Minibinder swaps against 7-carboxy-7-deazaguanine synthase

A tryptophan sits in a surface loop of 7-carboxy-7-deazaguanine synthase, its broad indole ring offering both a nonpolar face and a hydrogen-bond donor. This enzyme is our target, and the binder is a helical miniprotein of 89 residues.

Target sequence: MRIAEIFYSVQGEGRLLGMPSVFIRTTGCNPRCVWCDTPYTSWKPEGKDWDVTRILAEAKQYPTRYAVVTGGEPLLSPKIDELTKKLKKANYHVTIETAATIFKPVACDLISMSPKLSNSTPWKRGRGRFAKMHEEHRLNLPVIEKFMVGYDYQLKFVVERKRDFSEIQKILSRLKNVDVNRVLVMAQSRTKKELREKELWIVDLCKAHGLRYTPRLHIELYGNRRGT

Starting binder: QEDEEKNEYRAFILMAGKYLAEMDDYVEENGLSEELYEEMDKVYEVLEKAMKKLDKNNLDDMPYYLEEIRDRIREVAEDIRENLKKKKQ

All structures and binding effects here come from computation, and none has been measured. Each mutant is built on the best design so far, which I call the reference, and judged against it. Every swap is in the binder. The first reference is the starting design, which the modelling cannot place on the target with any certainty.

1. E22S is evaluated for its effect on binding, and the predicted call is neutral. The swap trades a glutamate in helix 1 for a small, uncharged hydroxyl side chain. Neither version settles into a trustworthy position on the target, so there are no contacts to compare, and Glu22 stays.

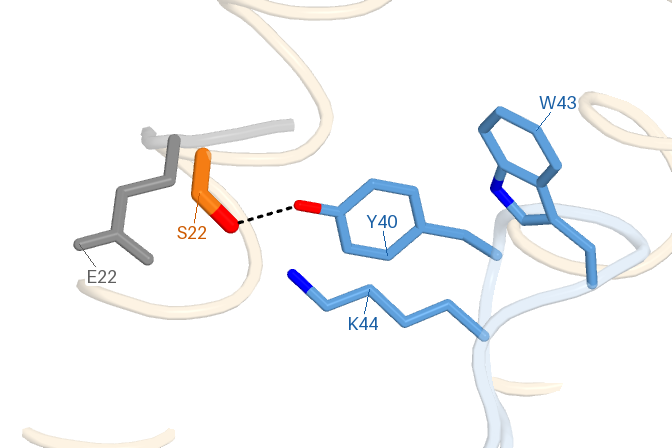
Close-up of E22S with target Tyr40, Trp43 and Lys44, showing the old side chain in gray, the new one in orange and target residues in blue. The close-ups each come from a single predicted structure, whose polar contacts are dashed; the discussion ignores those that don't recur across predictions.

2. N7S in the binder is predicted to leave binding as it is. One small polar residue replaces another early in helix 1, and the placement remains uncertain. The reference is unchanged.

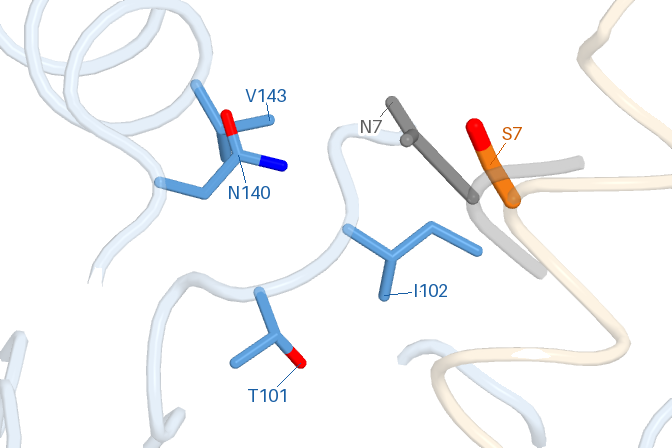
N7S with target Thr101, Ile102, Asn140 and Val143.

3. As for Y9E+D41H, the pair weakens predicted affinity. Helix 1 exchanges an aromatic ring for a carboxylate, while helix 2 exchanges a carboxylate for an imidazole. Without a reliable complex, contacts cannot tell us which swap costs more. Both are dropped.

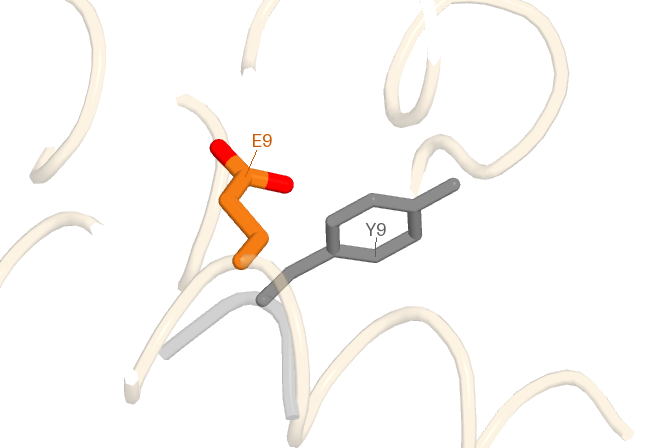
Y9E, with the old binder laid onto the new pose and no target residue near enough to draw.

4. For Y9F+R10P+R70E, the computed effect on binding is unfavorable. The mutant removes a hydroxyl and introduces a proline in helix 1, and reverses a charge in helix 3. Proline lacks the backbone NH that a helix relies on, which makes it a reasonable suspect, but it comes with other swaps and there is no dependable interface to inspect. None is kept.

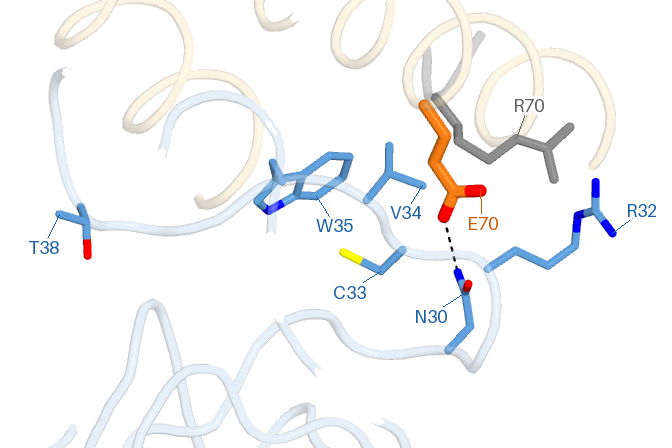
R70E with target Asn30, Arg32, Cys33, Val34, Trp35 and Thr38.

5. D24N in the binder leaves modelled binding about where it was. The helix 1 side chain keeps its shape and loses its charge. Since the binder still has no definite seat, this says little about what that charge could do in a docked complex. Asp24 remains.

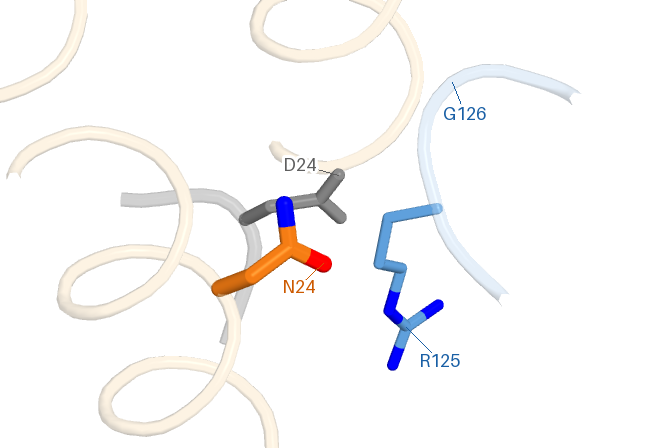
D24N with target Arg125 and Gly126.

6. With M15A+D41E+L66I, predicted affinity falls. A long nonpolar side chain in helix 1 shrinks to a methyl, an acid in helix 2 lengthens, and a leucine in helix 3 becomes beta-branched. Either packing or helix stability could suffer, but the docking is too uncertain to supply an explanation. The mutant is set aside.

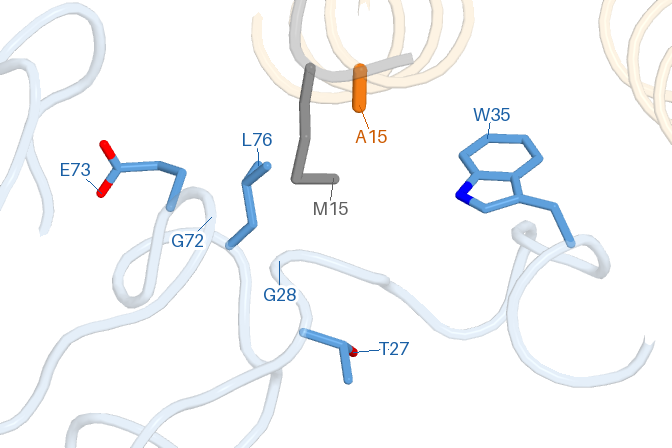
M15A with target Thr27, Gly28, Trp35, Gly72, Glu73 and Leu76.

7. For E8D+E29D, the predicted call is neutral. Both helix 1 acids lose a methylene and keep their charge. No convincing binding mode emerges, and we stay with the glutamates.

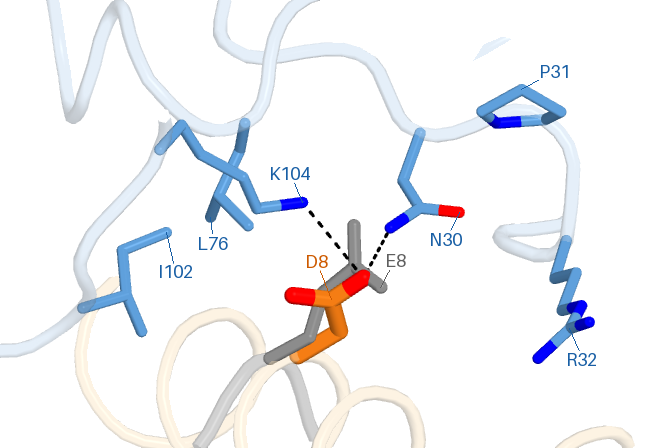
E8D with target Asn30, Pro31, Arg32, Leu76, Ile102 and Lys104.

8. Y19W in the binder is expected to leave binding essentially unchanged. The larger ring offers more nonpolar surface on helix 1, but that is not enough to fix the binder in place. Tyr19 is retained.

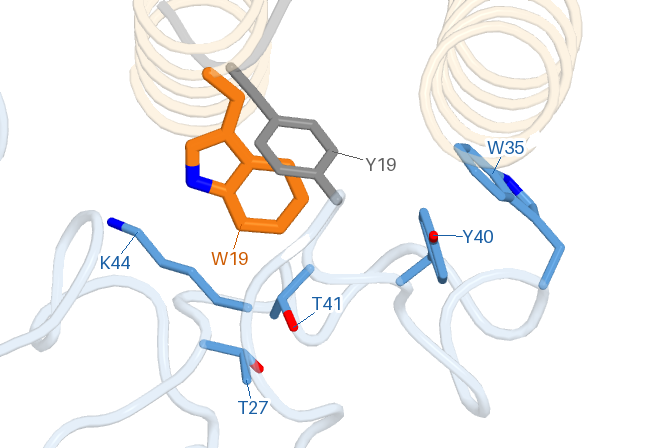
Y19W with target Thr27, Trp35, Tyr40, Thr41 and Lys44.

9. As for E5Y+R10Q, predicted affinity stays much the same. Opposite charges near the start of helix 1 give way to an aromatic ring and a neutral amide. The complex is still ill defined, and the starting design remains the reference.

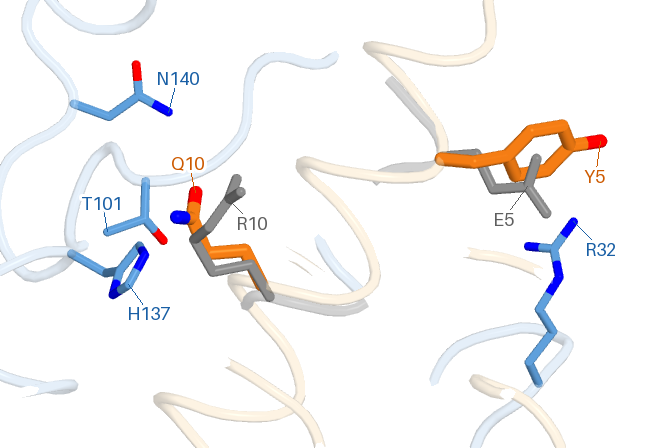
R10Q and E5Y with target Arg32, Thr101, His137 and Asn140.

10. For D25Q+R81M, the computed effect on binding is favorable. Where the reference has no credible placement, this mutant has an interface we can read. Binder Gln25, in helix 1, lies against target Arg125, and binder Met81, in helix 3, rests on the target loop of Thr41, Ser42 and Trp43. Methionine is flexible and nonpolar, a good match for an indole, and removing an arginine may also ease the approach to a site with several arginines of its own. That is inference, and the gain belongs to the pair, since neither swap is tested alone. This mutant becomes the reference.

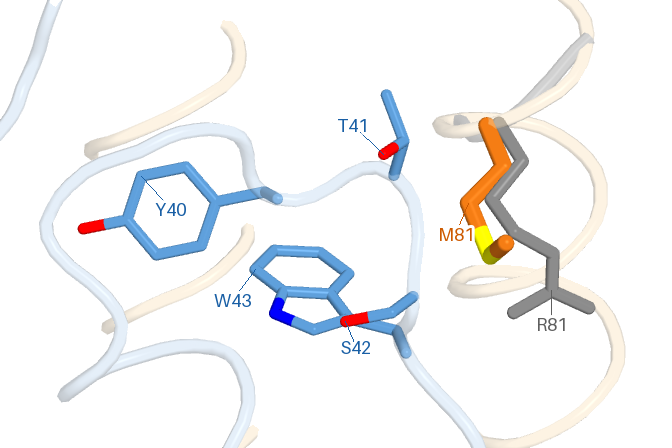
R81M with target Tyr40, Thr41, Ser42 and Trp43, the old binder laid onto the new pose.

11. A21S in the binder leaves predicted binding as it is. Alanine and serine at this helix 1 position both sit against target Pro122 and Arg125, and the added hydroxyl shows no hydrogen bond to the target. Binder Met81 also picks up target Thr38, to no evident benefit. The position seems to tolerate a small polar group without rewarding it, so Ala21 stays.

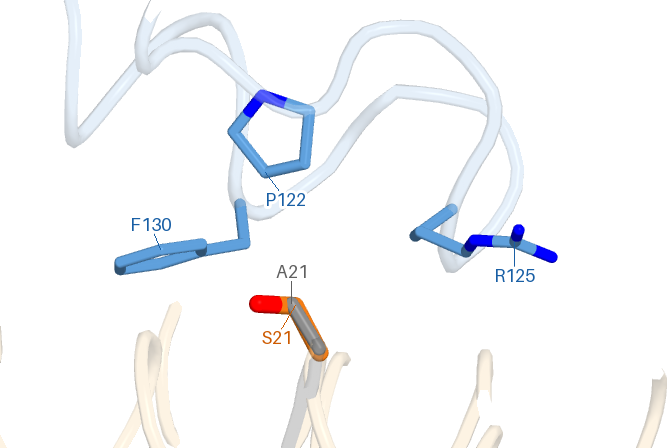
A21S with target Pro122, Arg125 and Phe130.

12. With L14Y, predicted affinity improves greatly. Binder Leu14, in helix 1, reaches only target His137. The tyrosine keeps that contact, extends to Phe130 and His134, and hydrogen bonds to His134. These target residues line one face of a helix, and a phenol probably suits them because it offers a flat ring for their aromatic side chains along with a polar tip.

The whole binder also shifts. Its Ile13 gains target Met133, its Ala21 moves from Pro122 to Phe130, and its Asp24 moves from Arg125 to Gly126, while its Glu8 leaves Leu76. As a lone swap, L14Y earns the credit, though some of the gain may come through this reseating. It joins the reference.

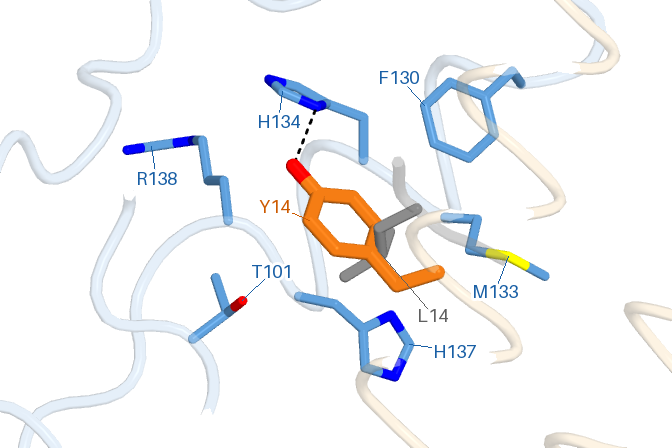
L14Y with target Thr101, Phe130, Met133, His134, His137 and Arg138.

13. For Y19N+Y26F, the predicted call is neutral. Both positions are in helix 1. Binder Tyr19 lies against target Trp35 and Trp43 and hydrogen bonds to the Trp43 backbone, whereas asparagine only grazes Asn30, Pro31, Trp35 and Cys36. Binder Phe26 meets target Tyr40 and Trp43 just as Tyr26 does, suggesting that the ring matters more than the hydroxyl there. I would expect a cost at position 19, and the contacts do not explain its absence. Both tyrosines stay.

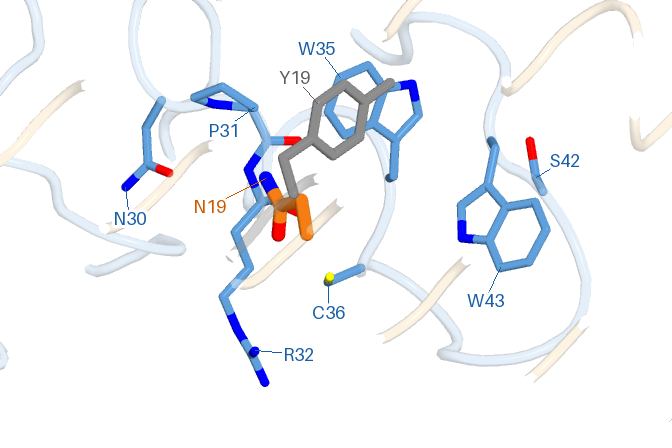
Y19N with target Asn30, Pro31, Arg32, Trp35, Cys36, Ser42 and Trp43.

14. E22D+D24W+K85R in the binder is predicted to weaken binding. In helix 1, binder Asp24 lies against target Gly126 and Arg127 and forms a salt bridge with that arginine. Tryptophan covers the same residues and reaches Arg129, but cannot supply the charge. Binder position 22 trades a glancing contact with target Trp43 for a closer one with Pro31, and position 85, in helix 3, has no persistent target contact as either lysine or arginine. The lost salt bridge is the likeliest cause, although the binder also moves and no swap is isolated. The earlier neutral D24N does not contradict this, because that binder had no settled interface. The reference stands.

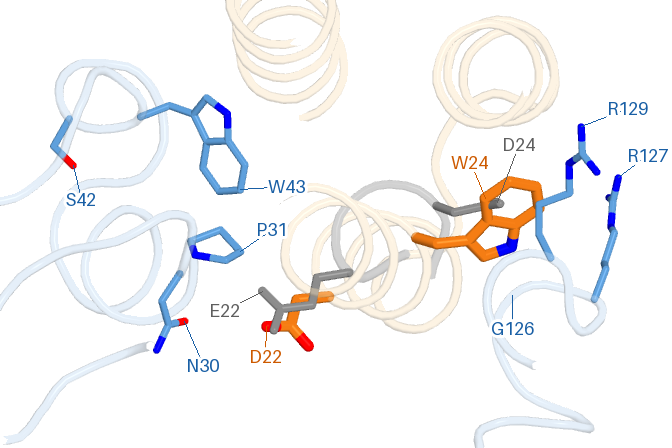
D24W and E22D with target Asn30, Pro31, Ser42, Trp43, Gly126, Arg127 and Arg129.

15. As for M15H+A21V+A77D, predicted affinity improves. In helix 1, binder His15 preserves the methionine's contacts with target Glu73 and Leu76 and adds a hydrogen bond to Thr101. Binder Val21 spans target Pro122, Arg125 and Phe130, where alanine meets only Phe130. In helix 3, binder Ala77 just brushes target Thr38, but aspartate settles against Pro31 and Arg32, forming a salt bridge to Arg32 and a hydrogen bond to Trp43.

The binder repositions again, bringing its Tyr14 onto target Arg138 and its Tyr19 onto Asn30. Its Lys18 also ends up near target Lys116, a potentially repulsive pairing. Each swap makes chemical sense, but their shares of the gain cannot be separated. All are carried forward.

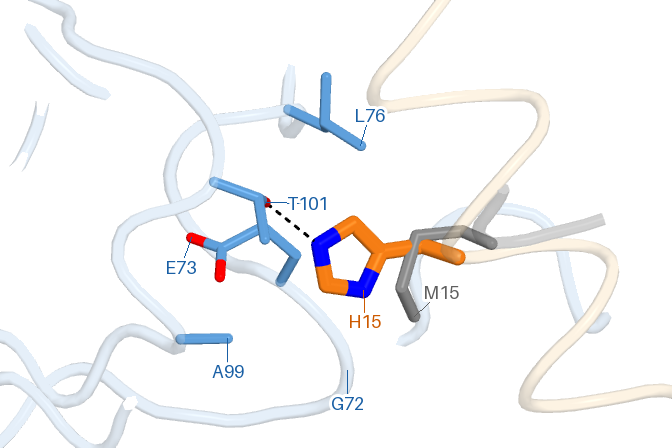
M15H with target Gly72, Glu73, Leu76, Ala99 and Thr101.

The best design overall is this last mutant, carrying L14Y+M15H+A21V+D25Q+A77D+R81M. It is predicted to bind far better than the starting design, and its interface is modelled with confidence.

Final binder: QEDEEKNEYRAFIYHAGKYLVEMDQYVEENGLSEELYEEMDKVYEVLEKAMKKLDKNNLDDMPYYLEEIRDRIREVDEDIMENLKKKKQ

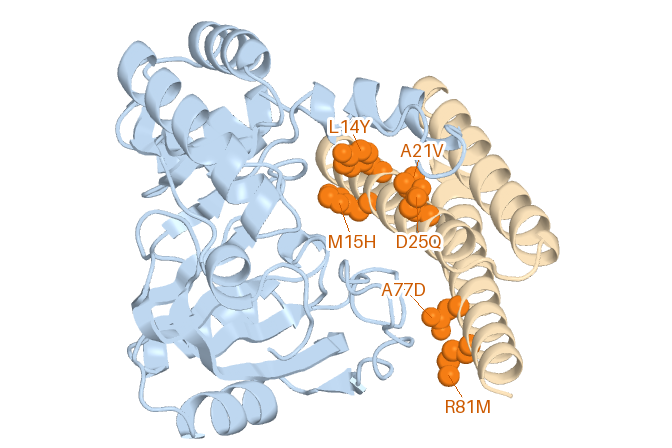
The whole final complex, with the target in pale blue, the binder in pale orange and side chains that differ from the start as orange spheres.

What does this target want, then? The predictions most clearly favor an aromatic side chain with a hydrogen-bonding tip at binder position 14, where tyrosine lies along target Phe130, His134 and His137. Nearby, they favor histidine at binder 15 to reach target Thr101 and a compact nonpolar residue at binder 21 against Pro122, Arg125 and Phe130, with glutamine at binder 25 beside Arg125. Around target Trp43 the favored arrangement is a nonpolar cradle of binder Tyr26, Ile80, Met81 and Leu84, with an acid at binder 77 engaging both Trp43 and Arg32. Apart from Tyr14, these choices rest on grouped swaps or on the final model alone.

The modelled interface also favors acids opposite the target's basic residues. Binder Asp24 pairs with target Arg127, Asp41 with Arg127 and Arg129, Glu48 with Arg129, and Glu8 with Lys104, while binder Arg74 provides the reverse pairing with target Glu46. I would avoid trading the charge at binder 24 for bulk, restoring arginine at 81 or putting proline into helix 1, although each caution comes from a combined mutant. Binder Lys18 beside target Lys116 is an untested liability, and the predictions give no reason to add more positive charge there.